Side-chain recognition between a minibinder and TusC

The target was TusC, a subunit of a sulfurtransferase complex from Gilvimarinus. Its site combined a helical face, carrying both charged and nonpolar side chains, with an adjoining loop and neighbouring strands. The binder was a helical miniprotein of 88 residues. All structures and changes in binding described here were predicted by computation, and none was measured at the bench.

Target sequence: MRDILCISRHSPQSGLLAKEALDTVLAGATFDQSISLLLMDEGVWQACAPLGTELSAFKDLSKNLNVLALYGVDTIYIHANSLKARGLNAHELSSGNTTLLDQADTQALMRDHQHIFSF

Starting binder sequence: MSRREEIVRFFKAILKNEGSYEELKKIADRLQSGALNFMADIYEQYRNGEISAKDFKEVAKFMFLRLLKLVDGDDDITFEDVDRLLDQ

The predicted pose of the binder on its target:
Amino acid sequence: MRDILCISRHSPQSGLLAKEALDTVLAGATFDQSISLLLMDEGVWQACAPLGTELSAFKDLSKNLNVLALYGVDTIYIHANSLKARGLNAHELSSGNTTLLDQADTQALMRDHQHIFSF
Amino acid sequence: MSRREEIVRFFKAILKNEGSYEELKKIADRLQSGALNFMADIYEQYRNGEISAKDFKEVAKFMFLRLLKLVDGDDDITFEDVDRLLDQ
């Protein structure tokens, strides 16, 4: 049983919630909590390459996702059906270590964590 | 009350050990903030003796700083600024 799962559901452009989720994962990882990150719904855009954008919010968030491995968050989980619903595929993921989960594996991930926080 | 004022109120309550779990969850729900939801549960663990005061204080000040940076749009906010806000 793992301890904490954070589910991040919002795109980089939709406000502060994507950054809140990332900061929460960083806080947990810094204090040796077992913490995982799942991107789902509009949150899957966080892991995609910024297409011709000069928006600092996308660049800052993408950089922060890539540093999670330094704090022991070895993979970022991606809900595969959320990608499919948005016409995205695995080749469009720009973040380093990602793990795509189908619906059954997503449910198993949620059952494997003692505490779940949705953003 | 503004989002910033609610965040400051939240962190003052937990860092002075004067927080009520029910009220903290209401603030988190009103702001739709997963970070405050997380911190309310961490505070409850601290109250239950599951997290040391030192570790709790460090996590809480870190989160307070990060949320202030986000809501103010100001990356130059420091831990000294956080300490000043807590003393008001």
């Amino acid at each position: 049983m793992r301890d904490i799962l954070c589910i991040s559901r919002h795109s980089p452009q939709s406000g502060l919630l994507a950054k809140e989720a990332l900061d929460t994962v960083l806080a947990g990882a810094t204090f040796d909590q077992s913490i995982s990150l799942l991107l789902m719904d509009e949150g899957v855009w966080q892991a995609c390459a910024p297409l011709g954008t000069e928006l600092s919010a996308f660049k800052d968030l993408s950089k922060n996702l890539n540093v999670l491995a330094l704090y022991g968050v070895d993979t970022i989980y991606i809900h595969a059906n959320s990608l499919k619903a948005r016409g995205l595929n695995a080749h469009e993921l720009s973040s380093g270590n990602t793990t795509l989960l189908d619906q059954a594996d997503t449910q198993a991930l949620m059952r494997d964590h003692q505490h779940i926080f949705s953003f | 009350m503004s989002r910033r004022e609610e965040i400051v109120r939240f962190f003052k309550a937990i860092l002075k050990n004067e927080g009520s779990y029910e009220e903290l969850k209401k603030i988190a729900d009103r702001l739709q903030s997963g970070a405050l939801n997380f911190m309310a549960d961490i505070y409850e663990q601290y109250r239950n003796g599951e997290i040391s005061a030192k570790d709790f204080k460090e996590v809480a000040k870190f989160m307070f700083l990060r949320l202030l940076k986000l809501v103010d749009g100001d990356d130059d906010i420091t831990f000294e600024d956080v300490d000043r806000l807590l003393d008001q």

In the starting model, the binder's third helix lay against target Glu20, Thr24 and Phe117, while its fourth ran along the target helix from Leu16 to Phe31. Each candidate was made from the baseline, meaning the best design up to that point, and was compared with it.

1. V59I+L67M was predicted to strengthen binding greatly, and it became the baseline. Both mutations lay in the binder's fourth helix. Val59 had rested against target Phe31, and the larger isoleucine kept that contact while also reaching target Gln33. Leu67 had leaned on target Glu20, which methionine only grazed. Elsewhere, binder Phe62 gained contact with target Phe31, and binder Asn37 lost contact with target Phe117. Fuller packing around Phe31 was a plausible reason for the gain, but neither mutation was tested alone.

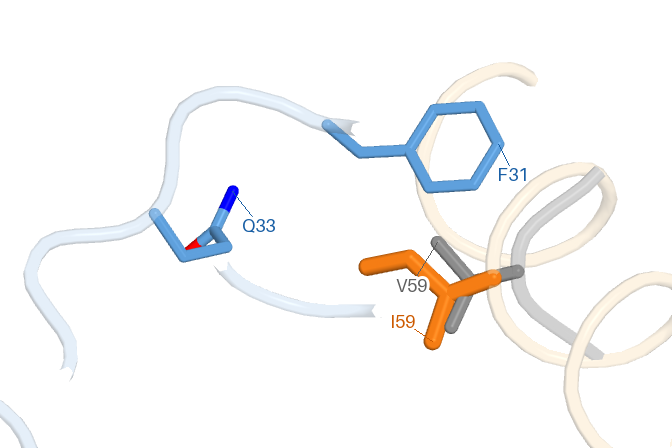
V59I beside target Phe31 and Gln33, with the old side chain in gray, the new one in orange and target residues in blue. In every panel, a dashed line is a polar contact in that particular model; the text counts only contacts that most of the models share.

2. F38I was predicted to weaken binding severely and was dropped. From the binder's third helix, Phe38 had touched target Ile4, Thr24 and Phe117, spanning the helix and the strands. With isoleucine, the binder could not be placed reliably on the target. A shorter, branched side chain probably could not cover the surface that the flat ring had occupied.

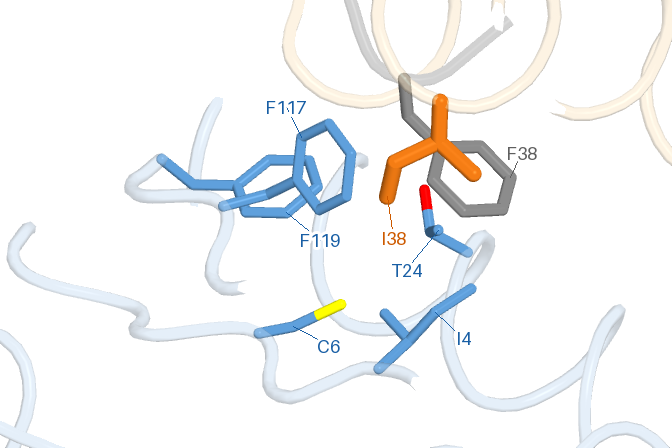
F38I among target Ile4, Thr24, Phe117 and Phe119.

3. With F38Y+R66K, binding was predicted to strengthen, and both mutations were kept. Binder Tyr38 preserved the contacts of the phenylalanine ring and added packing and a hydrogen bond with target Gln33, whose amide suits a hydroxyl partner. In the fourth helix, Lys66 still lay against target Asp23 but lacked the arginine's salt bridge. Binder Asn37 regained target Phe117, binder Phe62 lost target Phe31, and the backbone of binder Gly34 lost a hydrogen bond to target Glu20. The tyrosine's new bond may have outweighed these losses, although its share could not be separated from the lysine's.

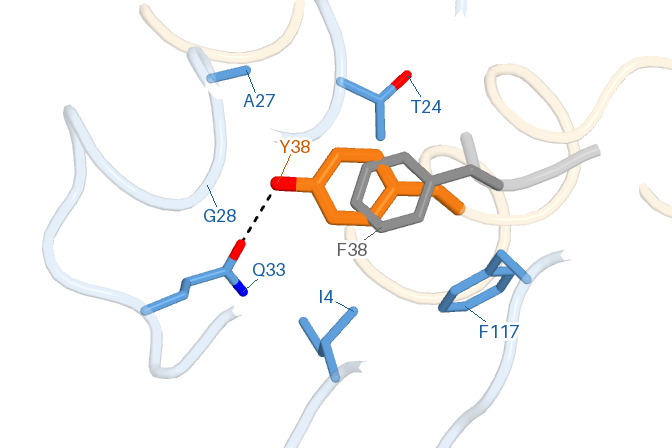
F38Y with target Ile4, Thr24, Gln33 and Phe117.

4. Q45M+F62R was predicted to weaken binding sharply, so the baseline stood. Gln45, in the binder's third helix, had only brushed target Gln33, and methionine found no lasting partner. Phe62, in the fourth helix, had covered target Leu26 and Ala27, whereas arginine merely skimmed target Thr30 and Phe31. Exchanging an aromatic ring for a charge over this nonpolar patch seemed the likelier cause, though the pairing left that unproven.

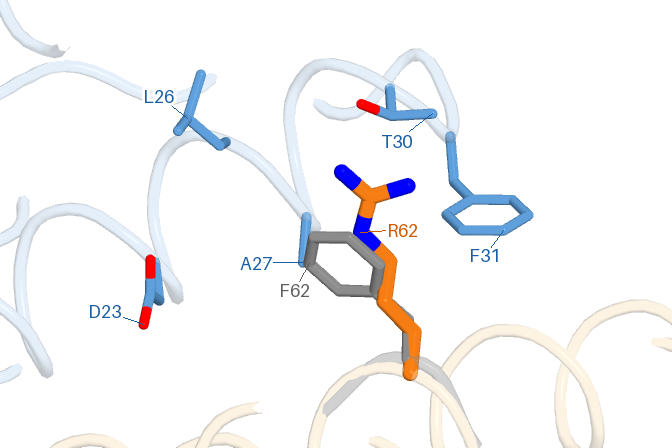
F62R near target Leu26, Ala27, Thr30 and Phe31.

5. A large weakening was predicted for I42L+M63F, which was set aside. Binder Ile42, in the third helix, had made glancing contact with target Gln33, and binder Met63, in the fourth, had fitted against target Thr24 and Ala27. The candidate had no dependable bound arrangement. A rigid ring may have been too bulky where flexible methionine met these small residues, but the leucine could also have contributed.

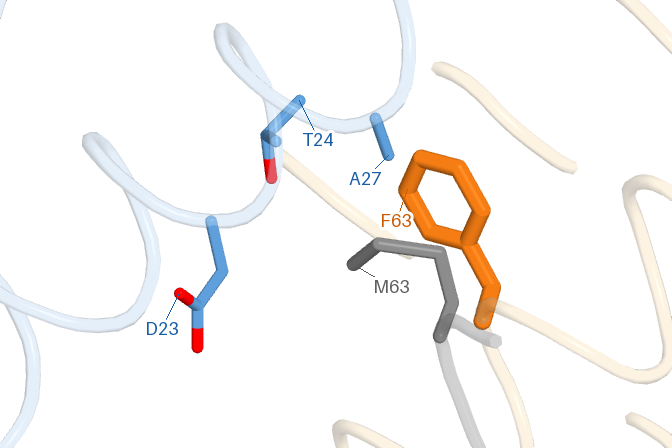
M63F opposite target Asp23, Thr24 and Ala27.

6. Q32S left predicted binding essentially unchanged and was not adopted. Glutamine and serine at this binder loop position both made only marginal contact with target Leu17. Exchanging one polar side chain for another at the rim of the interface appeared to matter little.

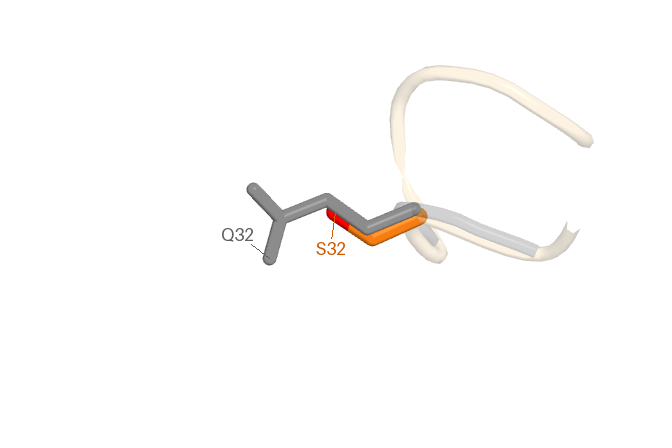
Q32S in the binder, with no target residue close enough to be drawn.

7. Y38T was predicted to weaken binding greatly, and the tyrosine stayed. Binder Tyr38 had contacted target Ile4, Thr24 and Phe117 while also touching and hydrogen-bonding to target Gln33. With threonine, the binder's position became uncertain. A hydroxyl on a short side chain was apparently no substitute for one carried on an aromatic ring, in keeping with the earlier result for isoleucine.

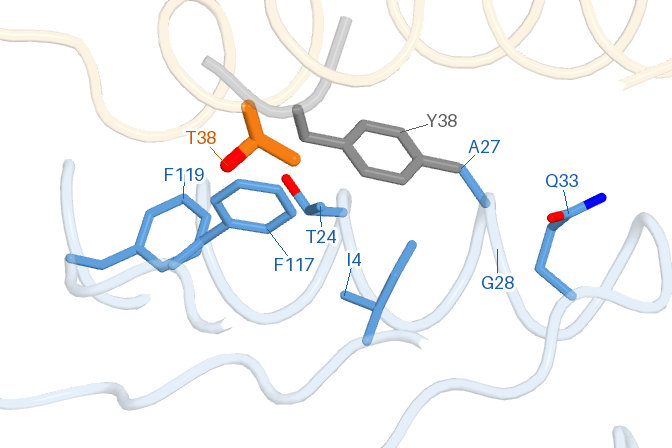
Y38T amid target Ile4, Thr24, Gln33 and Phe117.

8. For Q32L, the prediction was weaker binding, and the baseline was retained. The faint contact between binder Gln32 and target Leu17 disappeared, and leucine formed no stable replacement. So small a change in contacts did not explain the result. Since serine had been tolerated, this loop may simply have preferred a polar residue.

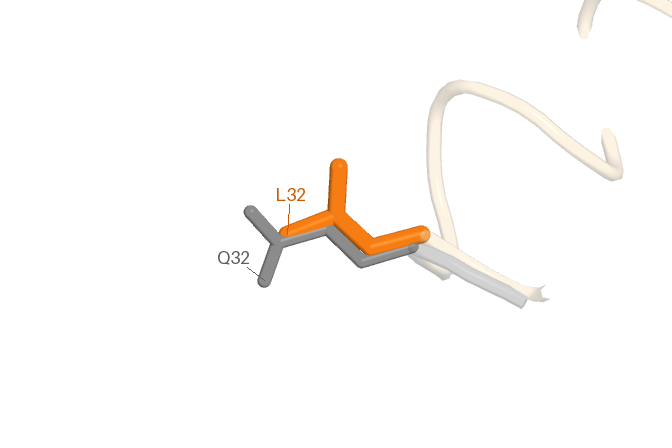
Q32L in the binder, with no target residue within drawing distance.

9. Y38R+M63F was predicted to weaken binding by a wide margin and was discarded. It replaced both the binder ring that reached target Ile4, Thr24, Gln33 and Phe117 and the binder methionine beside target Thr24 and Ala27. No trustworthy model of the complex emerged. Losing the ring at position 38 had already proved costly by itself, so this candidate said little about Phe63.

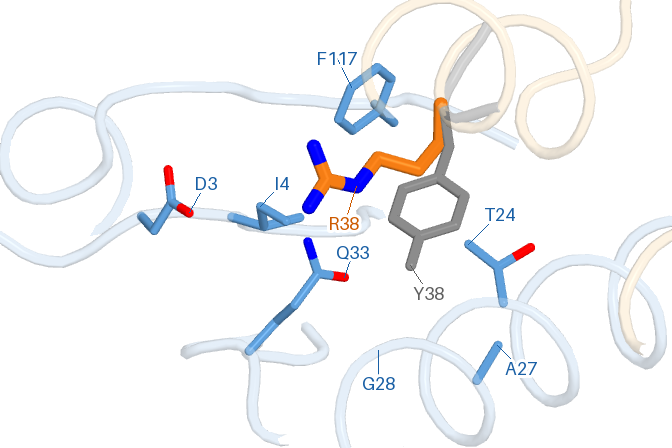
Y38R overlaid on the baseline pose, with target Ile4, Thr24, Gln33 and Phe117.

10. M67K was predicted to weaken binding, and methionine was kept. Binder Met67 had scarcely reached target Glu20, whereas lysine lay against it and formed a salt bridge. The backbone of binder Gly34 also recovered its hydrogen bond to that glutamate, but Arg3, in the binder's first helix, lost its own salt bridge to it. The lysine may therefore have traded one ion pair for another while paying the cost of drawing a charge out of water.

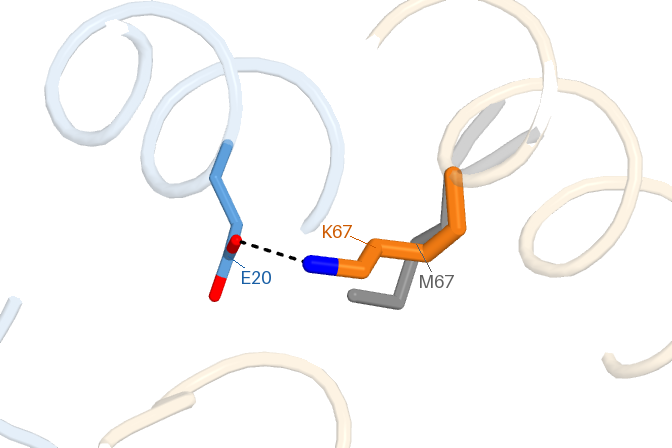
M67K next to target Glu20.

11. Much weaker binding was predicted for A35H+Y38L, and neither mutation was carried forward. Ala35, in the binder's third helix, had sat against target Glu20 and hydrogen-bonded to it through the backbone. Binder Tyr38 had supplied aromatic packing and the bond to target Gln33. The candidate had no well-defined placement. Histidine may have crowded a close approach, and leucine lacked both ring and hydroxyl, so either could have been responsible.

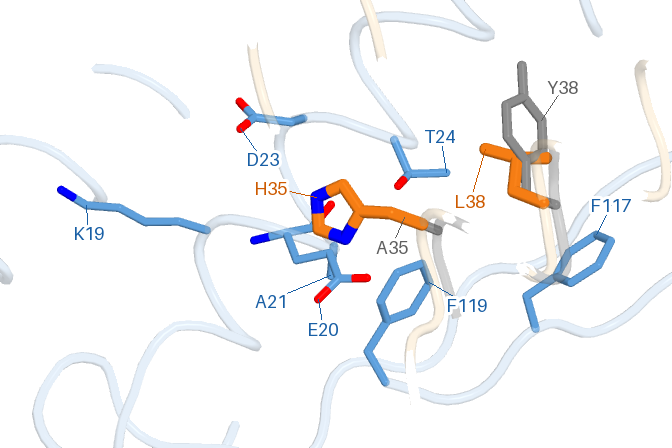
A35H+Y38L superimposed on the baseline pose, with target Glu20, Thr24, Phe117 and Phe119.

12. R3K+K66Y was predicted to weaken binding markedly, leaving the baseline in place. Binder Arg3 had formed a salt bridge with target Glu20, and binder Lys66 had lain against target Asp23. The new complex was too uncertain for its contacts to be read. A shorter cation at position 3 or a bulky, uncharged ring at position 66 might have suited these acidic residues poorly, but the two effects were not separated.

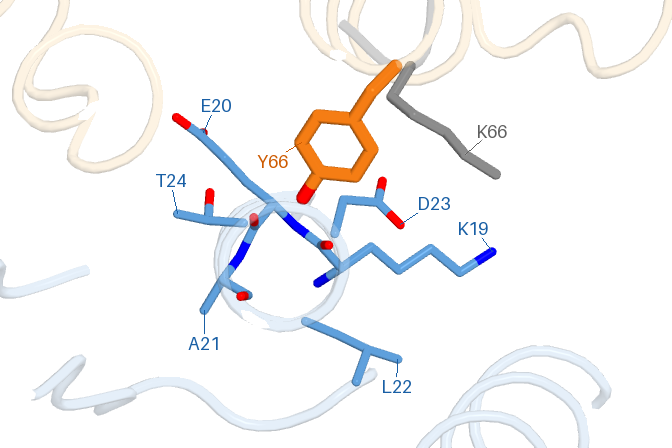
K66Y laid over the baseline pose, with target Lys19, Glu20 and Asp23.

13. A35R was predicted to weaken binding drastically and was not retained. Binder Ala35 had been close enough to target Glu20 for both packing and a backbone hydrogen bond. Arginine offered a complementary charge, yet no credible bound arrangement was found. The likely inference was that this position had room only for a small side chain, which also fitted the histidine-bearing candidate.

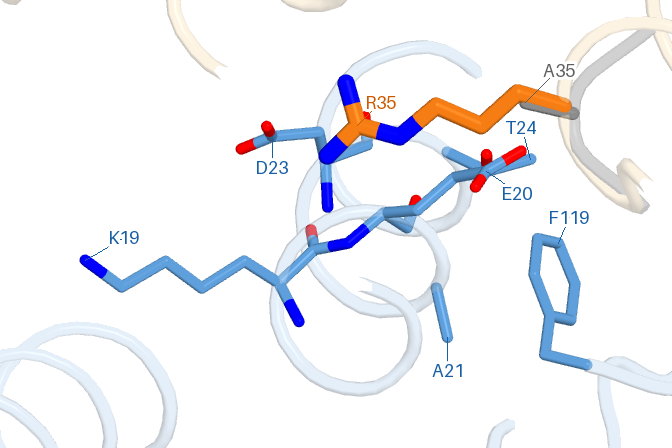
A35R placed on the baseline pose, with target Glu20, Asp23, Thr24 and Phe119.

14. D55K was predicted to strengthen binding, and this candidate became the baseline. Asp55, in the binder's fourth helix, had made no persistent contact with the target. Lysine formed a hydrogen bond to the backbone of target Phe31, and binder Phe62 regained its contact with the same residue. The longer side chain and its amino group probably allowed a bond to a backbone carbonyl that a charged aspartate could not donate.

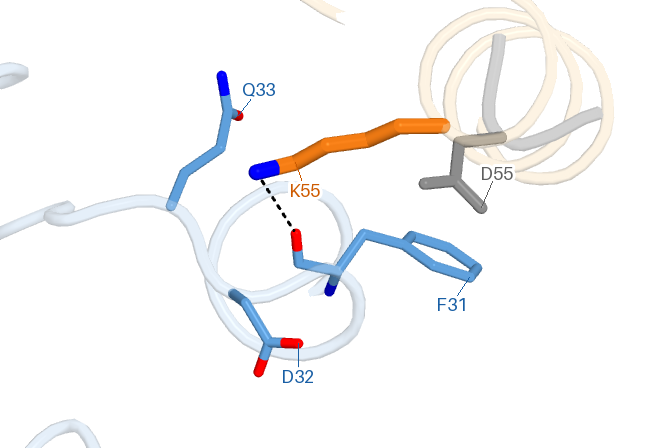
D55K alongside target Phe31, Asp32 and Gln33.

15. With Y38T+K55F, binding was predicted to weaken greatly, so both baseline residues stayed. The mutations removed the binder tyrosine that engaged target Thr24, Gln33 and Phe117, along with the lysine that bonded to the backbone of target Phe31. The binder could no longer be positioned with confidence. Y38T alone had caused a large loss in an earlier baseline, so the effect of Phe55 remained unknown.

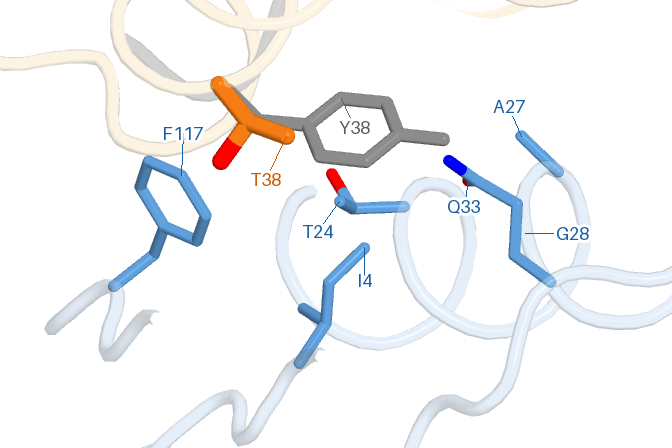
Y38T mapped onto the baseline pose, with target Ile4, Thr24, Gln33 and Phe117.

16. K66E was predicted to weaken binding and was rejected. Binder Lys66 had rested on target Asp23, close to the like charge of target Lys19. Glutamate formed a salt bridge with Lys19 but remained against Asp23, bringing two negative charges together. Binder Met67 also settled against target Glu20. Repulsion from Asp23 probably outweighed the new ion pair, suggesting that the residue in direct packing contact set the charge preference.

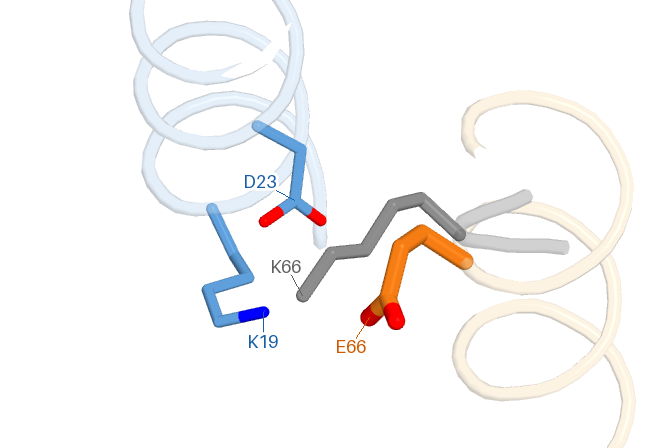
K66E with target Lys19 and Asp23.

17. E58L made no appreciable difference to predicted binding, and glutamate was retained. At this position in the binder's fourth helix, both side chains lay against target Phe31. The methylene groups of glutamate may already have provided the nonpolar contact available there, leaving leucine little to add.

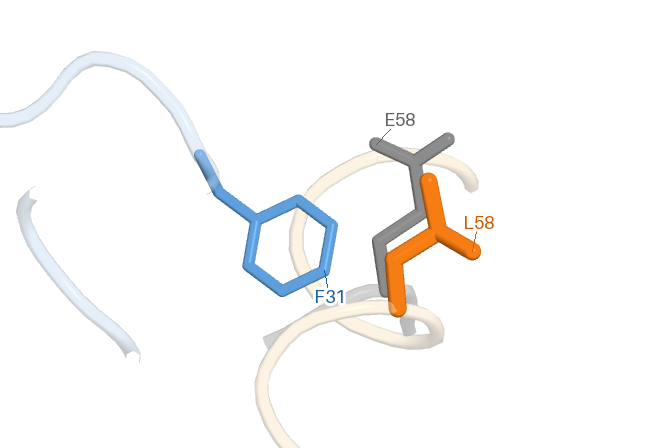
E58L beside target Phe31.

18. S20T+G34A was predicted to leave binding about the same and was not taken forward. Neither serine nor threonine at binder loop position 20 made sustained contact with the target. Gly34, in the binder's third helix, had lightly touched target Glu20, Phe117, Ser118 and Phe119, whereas alanine nestled against Phe119. That closer contact brought no evident benefit, at least in this pairing.

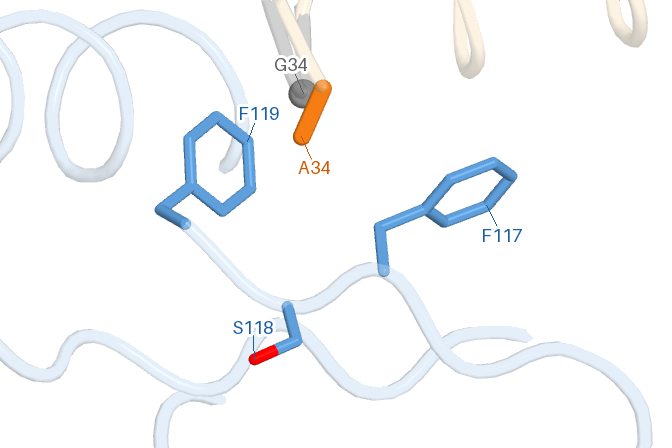
G34A near target Phe117, Ser118 and Phe119.

The best design overall was candidate 14, which carried F38Y+D55K+V59I+R66K+L67M relative to the start. It was predicted to bind far more strongly than the starting binder, and its interface was modelled with confidence.

Final binder sequence: MSRREEIVRFFKAILKNEGSYEELKKIADRLQSGALNYMADIYEQYRNGEISAKKFKEIAKFMFLKMLKLVDGDDDITFEDVDRLLDQ

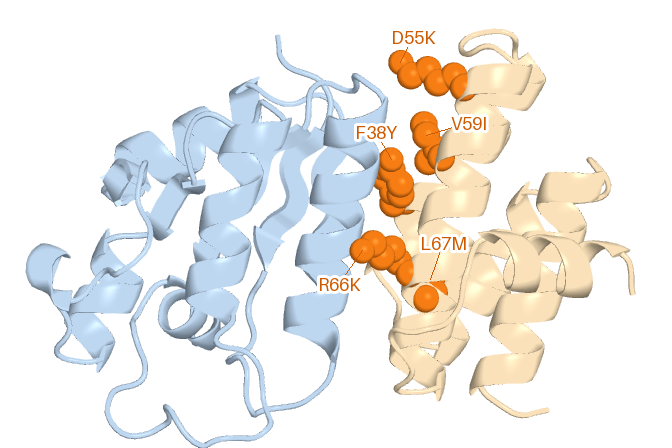
The whole final complex, with the target in pale blue, the binder in pale orange and the side chains that differ from the start as orange spheres.

Taken together, the predictions favored an aromatic residue at binder position 38, lying against target Thr24 and Phe117, with tyrosine also able to hydrogen-bond to target Gln33. Every candidate without such a ring fared far worse. Nearby, they favored a small residue at binder position 35, where alanine joined binder Ser33 in engaging target Glu20. Binder Asn37 and Asp41 against target Phe117, and binder Leu70 against target Leu16, Lys19 and Glu20, also belonged to the interface, although these residues, like Ser33, were never varied.

Along the binder's fourth helix, the predictions favored lysine at position 55, within reach of the backbone of target Phe31. They also favored designs with nonpolar Ile59, Phe62 and Met63 over the target surface formed by Thr24, Leu26, Ala27 and Phe31, though the evidence for those three came only from paired mutations. Lysine was preferred to glutamate at binder position 66, and methionine to lysine at position 67. Binder position 58 accepted either glutamate or leucine, while position 32 tolerated serine but not leucine. The changes to avoid were loss of the central aromatic ring, a large side chain at position 35, and new salt bridges that came with a lost ion pair or a like charge next door.